The target is an OsmC family peroxiredoxin from a Spirochaetaceae bacterium.

Target sequence: MSYDTRAEYKDGMAFDVDLGGHDLRVDAGTDHGGRNYGPTPRSMMLAALSGCTGMDVVAILRKMQMPYDSFAIEVRADSADQHPHVYTAVTVRYLFSGQKVEREKVEKAVTLSLDRYCPVAATLRHTARIDYEIVINQ

Starting nanobody, numbered sequentially along the chain: QVQLAESGGGLVQPGGSLRLSCSASGGTDGLYLMGWYRQAPGKQRELVASIVLDDSGITNYADSVKGRFTISRDNVEKRVYLEMNNLKPEDTAVYYCNAAEVFTEYWGQGTQVTVSS

In silico complex, binder last:
Amino acid sequence: MSYDTRAEYKDGMAFDVDLGGHDLRVDAGTDHGGRNYGPTPRSMMLAALSGCTGMDVVAILRKMQMPYDSFAIEVRADSADQHPHVYTAVTVRYLFSGQKVEREKVEKAVTLSLDRYCPVAATLRHTARIDYEIVINQ
Amino acid sequence: QVQLAESGGGLVQPGGSLRLSCSASGGTDGLYLMGWYRQAPGKQRELVASIVLDDSGITNYADSVKGRFTISRDNVEKRVYLEMNNLKPEDTAVYYCNAAEVFTEYWGQGTQVTVSS
């Protein structure tokens, strides 16, 4: 193929997107002429961040032999008031449960990802400050 | 391509000591972790010790070696050492240096450690 992604206009504000053989739909909210039939393009940037750093953390903690019972990521972002409303601040919350979860190892994996290995984080940092929170056994 | 050079194996009596060394060369900028695994005949390869390659120096040890083995690193070079004290027959294995990037890892050729009278 001669492209990395292909987005095809369908109807309203919706596009069907081919991402390396995976199909998804993006749409807008009803306040912007859409029907909310898929995530907004902006929200997909946050999903990409959580997926990218999440995979880093899984891989690093596996090599560090640190097991856990559950792991989830929540992302919250603020946007500029003026067009084009870029993200200006992003907080990534890493949520762990498990008796053997060690904050020291988790924080090392998180900072290795956000500061060194995650290309999505590096890209977003051109407009946004990225902060993190670690929650263990809440 | 990352290349690992190991040294220090050998034959020792129970209660003895050995020091293993491993250095990484080539494109090492992506490495965040180095350490040692071992494999005894008929067993799966298992982690012995690892150390994060930064000032934190966070380590991880197999329970079976805690208190007897110490991993350390050179502050400047991609080089790690494993001090093995109070060696036991069950420590007999081929010891492999391992270096990791987030999604890729590299292995040394292995060095035999034999603990026997």

All structures and binding effects described here, however plausible, are predictions rather than measurements.

The first variant, E105D in the nanobody's CDR3, is predicted to be neutral. Glutamate and aspartate both form a salt bridge with target K63, which suggests that this pairing tolerates a shorter side chain. The starting design remains the parent, the best design so far.

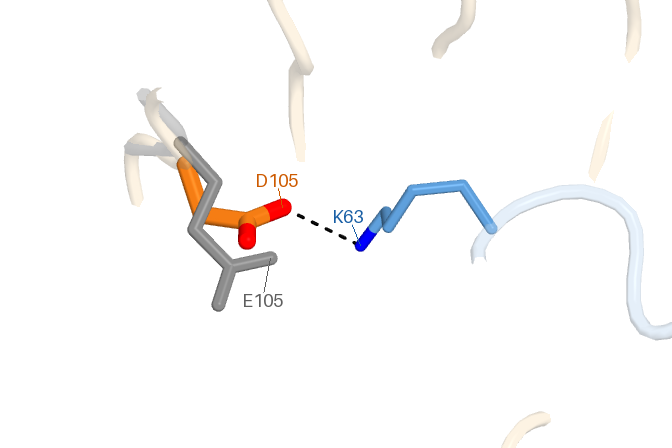
E105D beside target K63, with the old side chain in gray, the new one in orange and the target in blue. Dashes in these pictures mark polar contacts in a single prediction; the text counts only contacts that most of the models share.

Combining D54K and T59V in CDR2 with F103R in CDR3 is predicted to diminish binding greatly. Binder D54 pairs with target K108, whereas lysine puts a positive charge near target R116. Binder R103 gains a salt bridge to target D56 but gives up packing on A59, and V59 loses a marginal contact. Charge repulsion is a plausible cause, though no substitution is isolated.

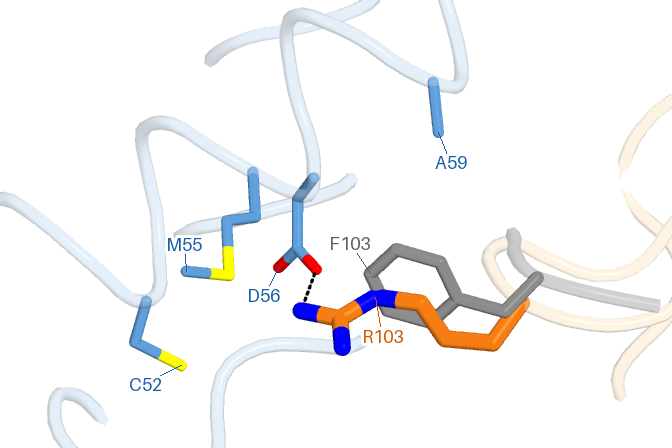
F103R with target M55, D56 and A59.

A variant with S50K, D54L and S56D, all in CDR2, scores far below the parent. Leucine cannot keep the salt bridge to target K108, but the modelled complex is too uncertain for its contacts to be interpreted.

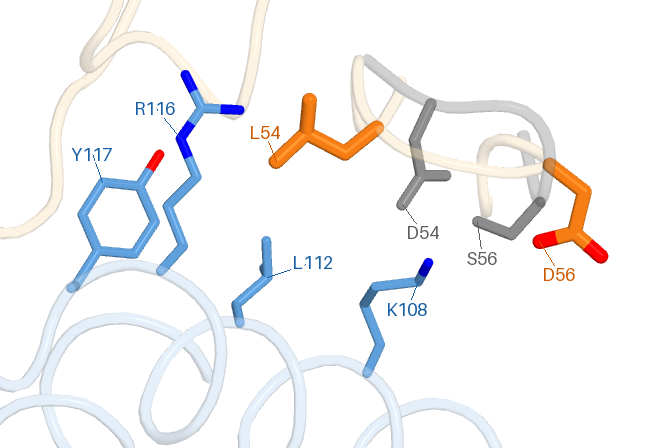
D54L and S56D with target K108, L112, R116 and Y117.

G30M in CDR1, with I58N and T59Y in CDR2, is predicted to destabilize the complex. Binder M30 keeps the backbone hydrogen bond to target Y117 and adds packing there. However, N58 only grazes target E104 and K108, against which isoleucine rests, and Y59 makes no lasting contact. Binder N60 also loses its hydrogen bond to target K105, so the losses may outweigh the gains.

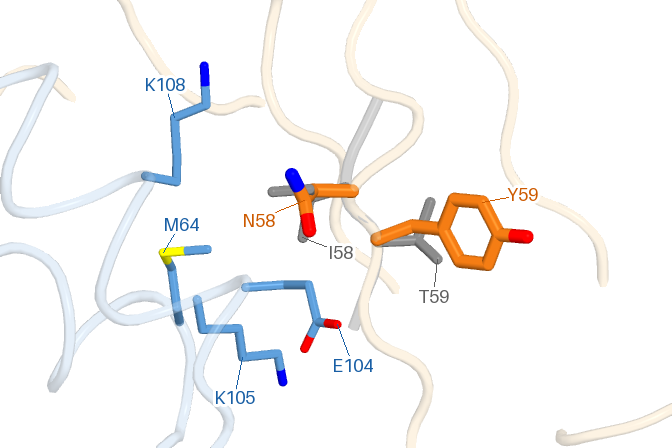
I58N and T59Y with target M64, E104, K105 and K108.

The CDR3 substitution V102P is predicted to boost binding. Proline keeps valine's packing against target I60 and Y117 and drops the contact with D56. The contacts alone do not explain the gain; proline's ring restricts the backbone and may hold the loop in a suitable shape. This variant becomes the parent.

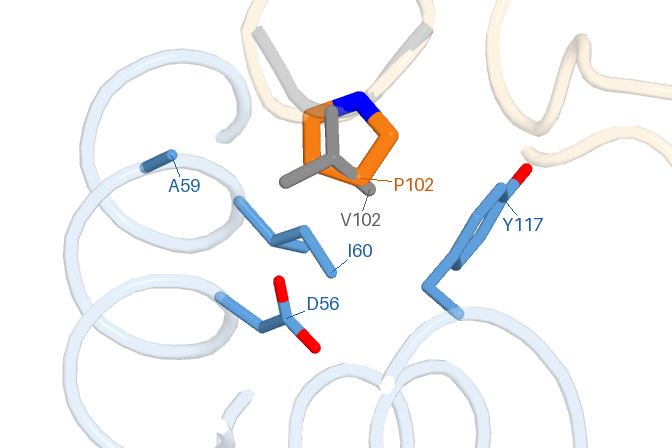
V102P with target D56, A59, I60 and Y117.

D29E in CDR1 scores about level with the new parent and is not kept. Either residue makes a backbone hydrogen bond with target R116, an interaction that need not depend on side-chain length.

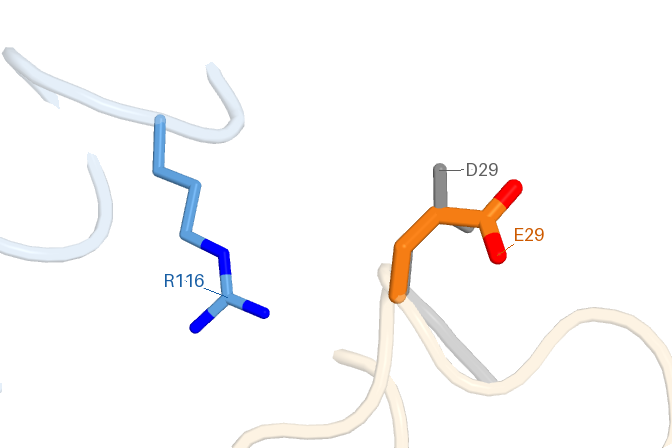
D29E beside target R116.

V52T in CDR2 is predicted to be deleterious. Valine lies against target K108, while threonine only brushes it and M64. The two side chains are similar in size, so the likely problem is the exchange of a methyl for a hydroxyl, a poorer partner for lysine's hydrocarbon stem.

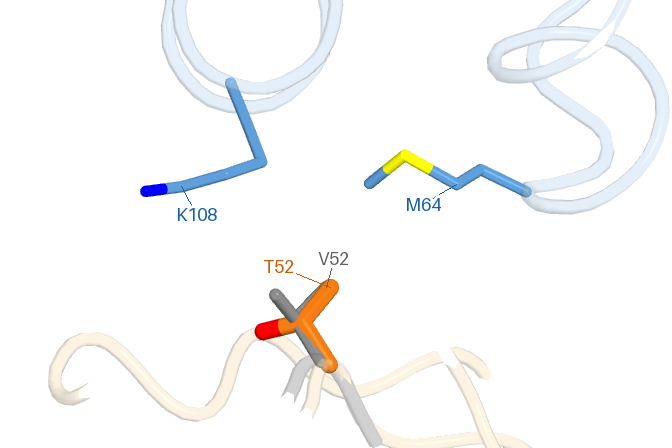
V52T with target M64 and K108.

Also in CDR2, I58T scores far below the parent. Threonine forms a hydrogen bond with target E104 but gives up isoleucine's packing on E104 and K108, and binder L31 loses a backbone hydrogen bond to target R116. Even among charged neighbors, nonpolar bulk appears to be worth more here than a new polar contact.

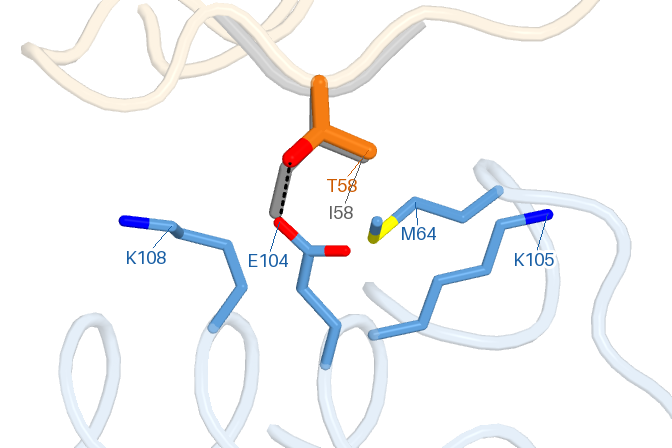
I58T with target M64, E104, K105 and K108.

I58T together with the CDR3 substitutions P102S and F103H is predicted to destabilize the complex severely. Each replaces a nonpolar packing residue with a more polar one, but the nanobody cannot be placed reliably, so the new contacts are unknown.

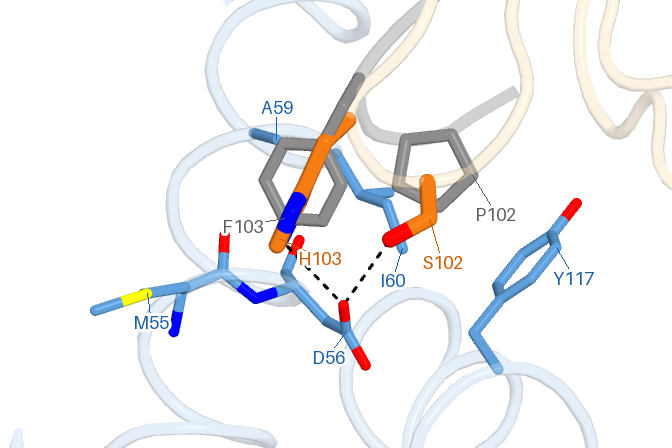
P102S and F103H with target M55, D56, A59, I60 and Y117.

Y32F and L33E in CDR1, plus V52Q in CDR2, are predicted to diminish binding sharply. Binder F32 still sits against target I60, L112 and Y117 and adds K63. In contrast, E33 has little contact with target K63, and Q52 has little with target K108. The binder's framework also loosens, as L47 leaves target Q65 and N60 loses its hydrogen bond to the backbone of target M64. The two polar replacements are the likelier causes.

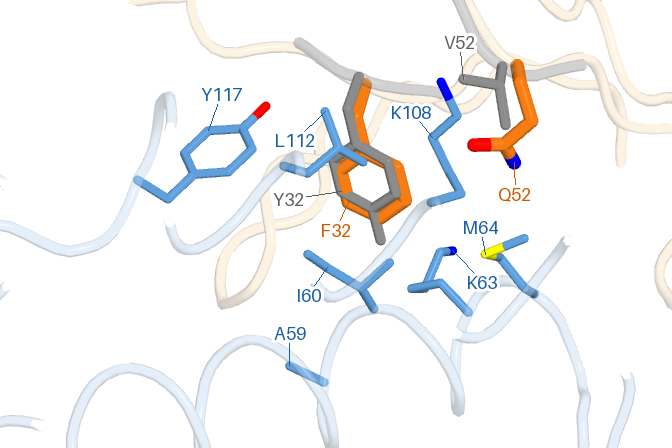
Y32F and V52Q with target I60, K63, M64, K108, L112 and Y117.

I58K in CDR2 is predicted to be strongly deleterious. Lysine could in principle pair with target E104, yet it scarcely meets that residue, and binder V52 loses its packing on target K108. As with asparagine and threonine, a polar side chain seems unable to replace isoleucine's nonpolar surface.

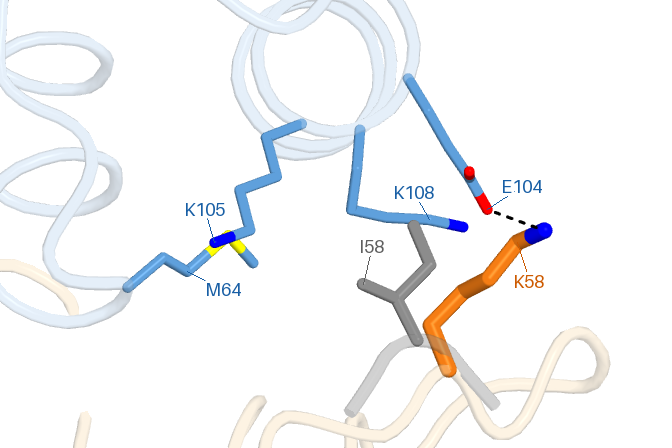
I58K with target M64, E104, K105 and K108.

A variant spanning all three CDRs, with D29Y, D54W and P102L, scores far below the parent. Binder Y29 keeps its backbone hydrogen bond. W54 trades the salt bridge with target K108 for packing on L112 and R116, while binder D55 takes over that bridge. L102 adds contact with target D56, but binder F103 leaves target M55 and binder L31 loses its bond to target R116. The cost cannot be assigned to any one substitution.

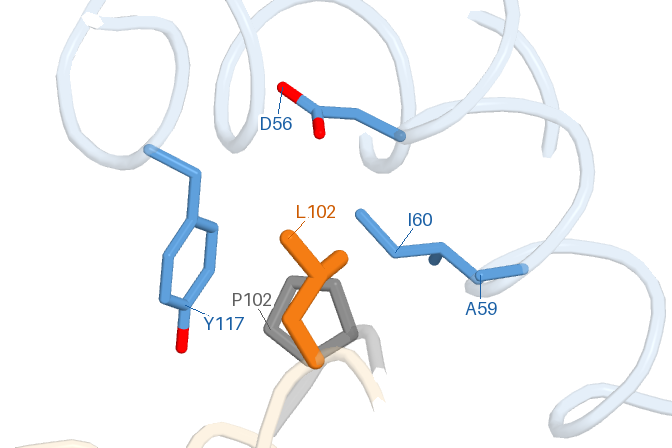
P102L with target D56, A59, I60 and Y117.

P102M alone is predicted to destabilize the complex greatly. Methionine touches target D56, I60 and Y117, as valine and leucine do, and the bond from binder L31 to target R116 is again lost. Reaching more of the target brings no benefit here, which fits the idea that proline contributes through compactness and the shape of CDR3.

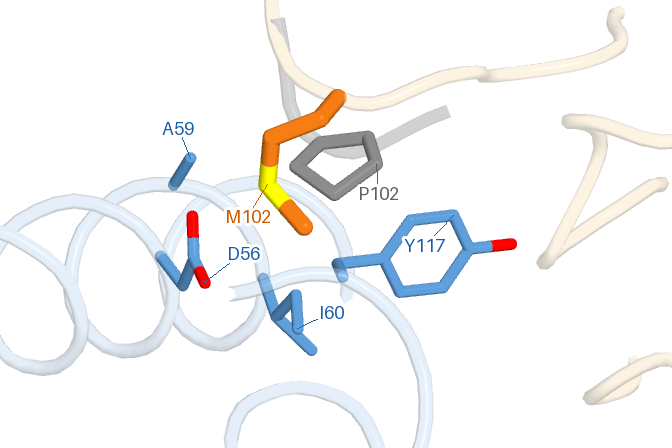
P102M with target D56, A59, I60 and Y117.

L31R in CDR1, S56A in CDR2 and F103L in CDR3 are together predicted to diminish binding substantially. Binder R31 preserves the backbone bond to target R116, and A56 loses only a glancing contact. L103 hardly reaches target M55 and A59, so removal of the broad aromatic ring is a reasonable, though unproven, explanation.

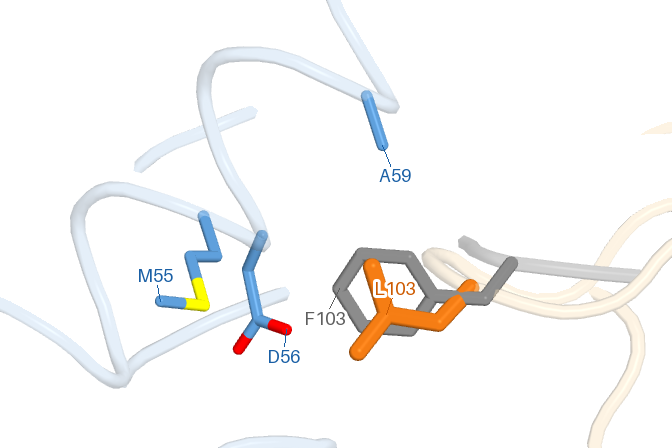
F103L with target M55, D56 and A59.

D29E and Y32F in CDR1, combined with E105D in CDR3, are predicted to stabilize the complex. Binder E29 keeps the backbone bond to target R116, and D105 keeps the salt bridge to target K63. That lysine gains packing from binder F32 and A100 while losing hydrogen bonds from binder Y37 and N98. Since D29E and E105D are each neutral alone, Y32F may be responsible, but it is not tested singly and the effect could be joint. All three substitutions pass into the new parent.

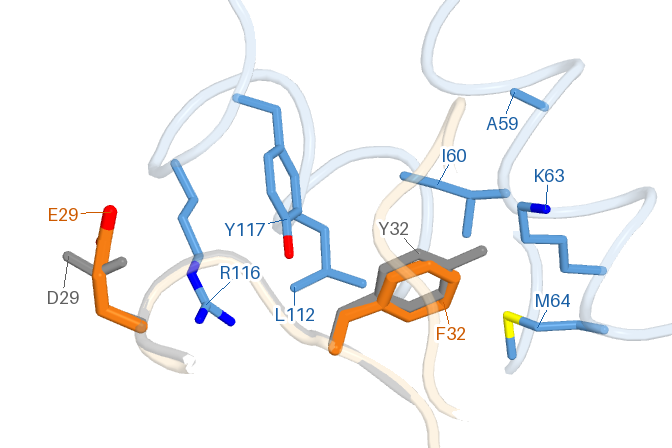
Y32F and D29E with target I60, K63, L112, R116 and Y117.

T104L in CDR3 is predicted to be neutral, leaving the parent unchanged. Both side chains only skim target K63, so the added hydrophobic surface apparently has little to rest against.

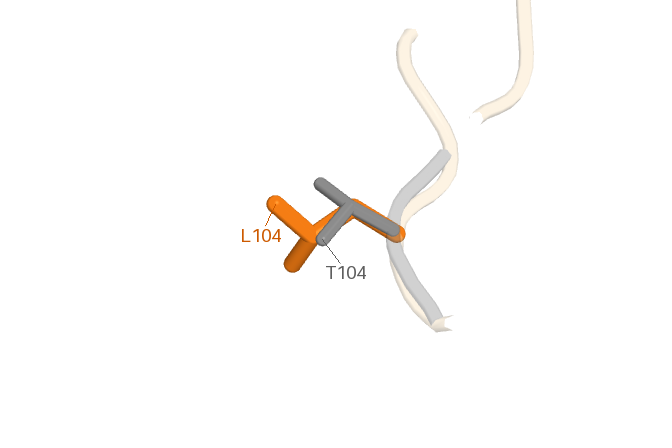
T104L, with no target residue close enough to be drawn.

F32L in CDR1 scores far below the parent. Leucine retains contact with target I60, L112 and Y117 and makes a backbone hydrogen bond to Y117, but no longer reaches K63. Binder L31 also loses its bond to target R116, and binder V52 its packing on target K108. This site seems to prefer an aromatic ring, which both tyrosine and phenylalanine supply.

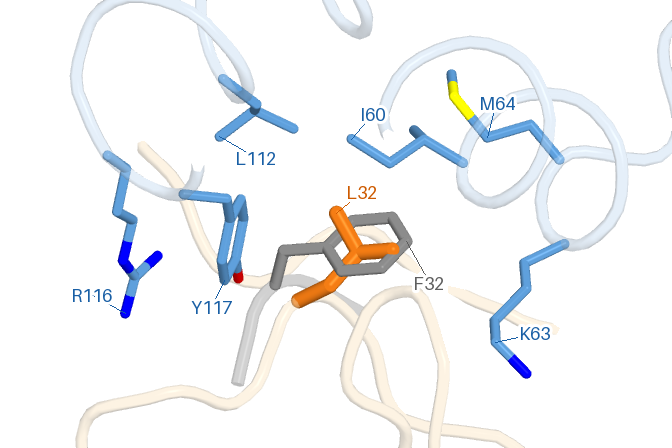
F32L with target I60, K63, L112, R116 and Y117.

T59Y in CDR2 scores about the same as the parent and is not adopted. Either residue makes only slight contact with target K105. This tolerance suggests that the earlier loss with G30M, I58N and T59Y comes from the other substitutions, probably I58N.

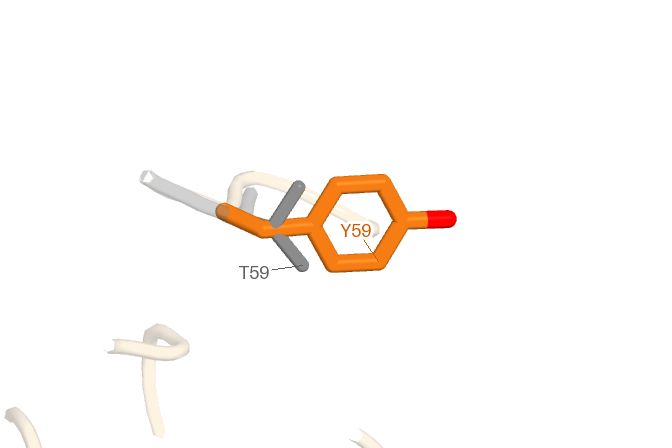
T59Y, with no target residue near enough to be shown.

The best design overall carries D29E, Y32F, V102P and E105D, and in the predictions it scores far above the starting nanobody.

Final sequence: QVQLAESGGGLVQPGGSLRLSCSASGGTEGLFLMGWYRQAPGKQRELVASIVLDDSGITNYADSVKGRFTISRDNVEKRVYLEMNNLKPEDTAVYYCNAAEPFTDYWGQGTQVTVSS

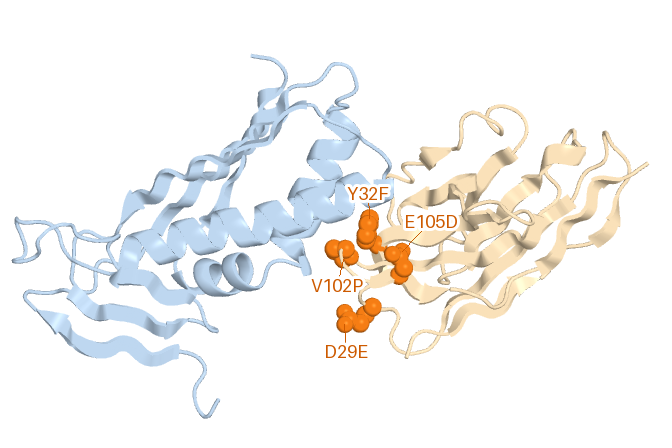
The final complex, with the target in pale blue, the binder in pale orange and the side chains that differ from the start as orange spheres.

For this target, the predictions favor close nonpolar packing on its helices, supported by complementary charges. The binder does best with an aromatic ring at position 32, against target I60, K63, L112 and Y117, and with proline at 102, against target I60 and Y117. In CDR2, the branched nonpolar V52 and I58 cover target K108, with I58 extending to target E104 and K105. Binder F103 over target M55 and A59, and binder D54 paired with target K108, also look worth keeping, although that evidence comes only from combined substitutions.

Either acidic residue at binder position 105 pairs with target K63. Backbone hydrogen bonds link binder positions 29 to 31 with target R116 and Y117, while framework residues L47 and N60 meet the target around M64 and Q65. Binder positions 59 and 104 accept the larger residues tried, without benefit. The predictions argue against polar residues at binder positions 52 and 58, leucine at 32, a long flexible side chain at 102 and, less certainly, a positive charge at 54.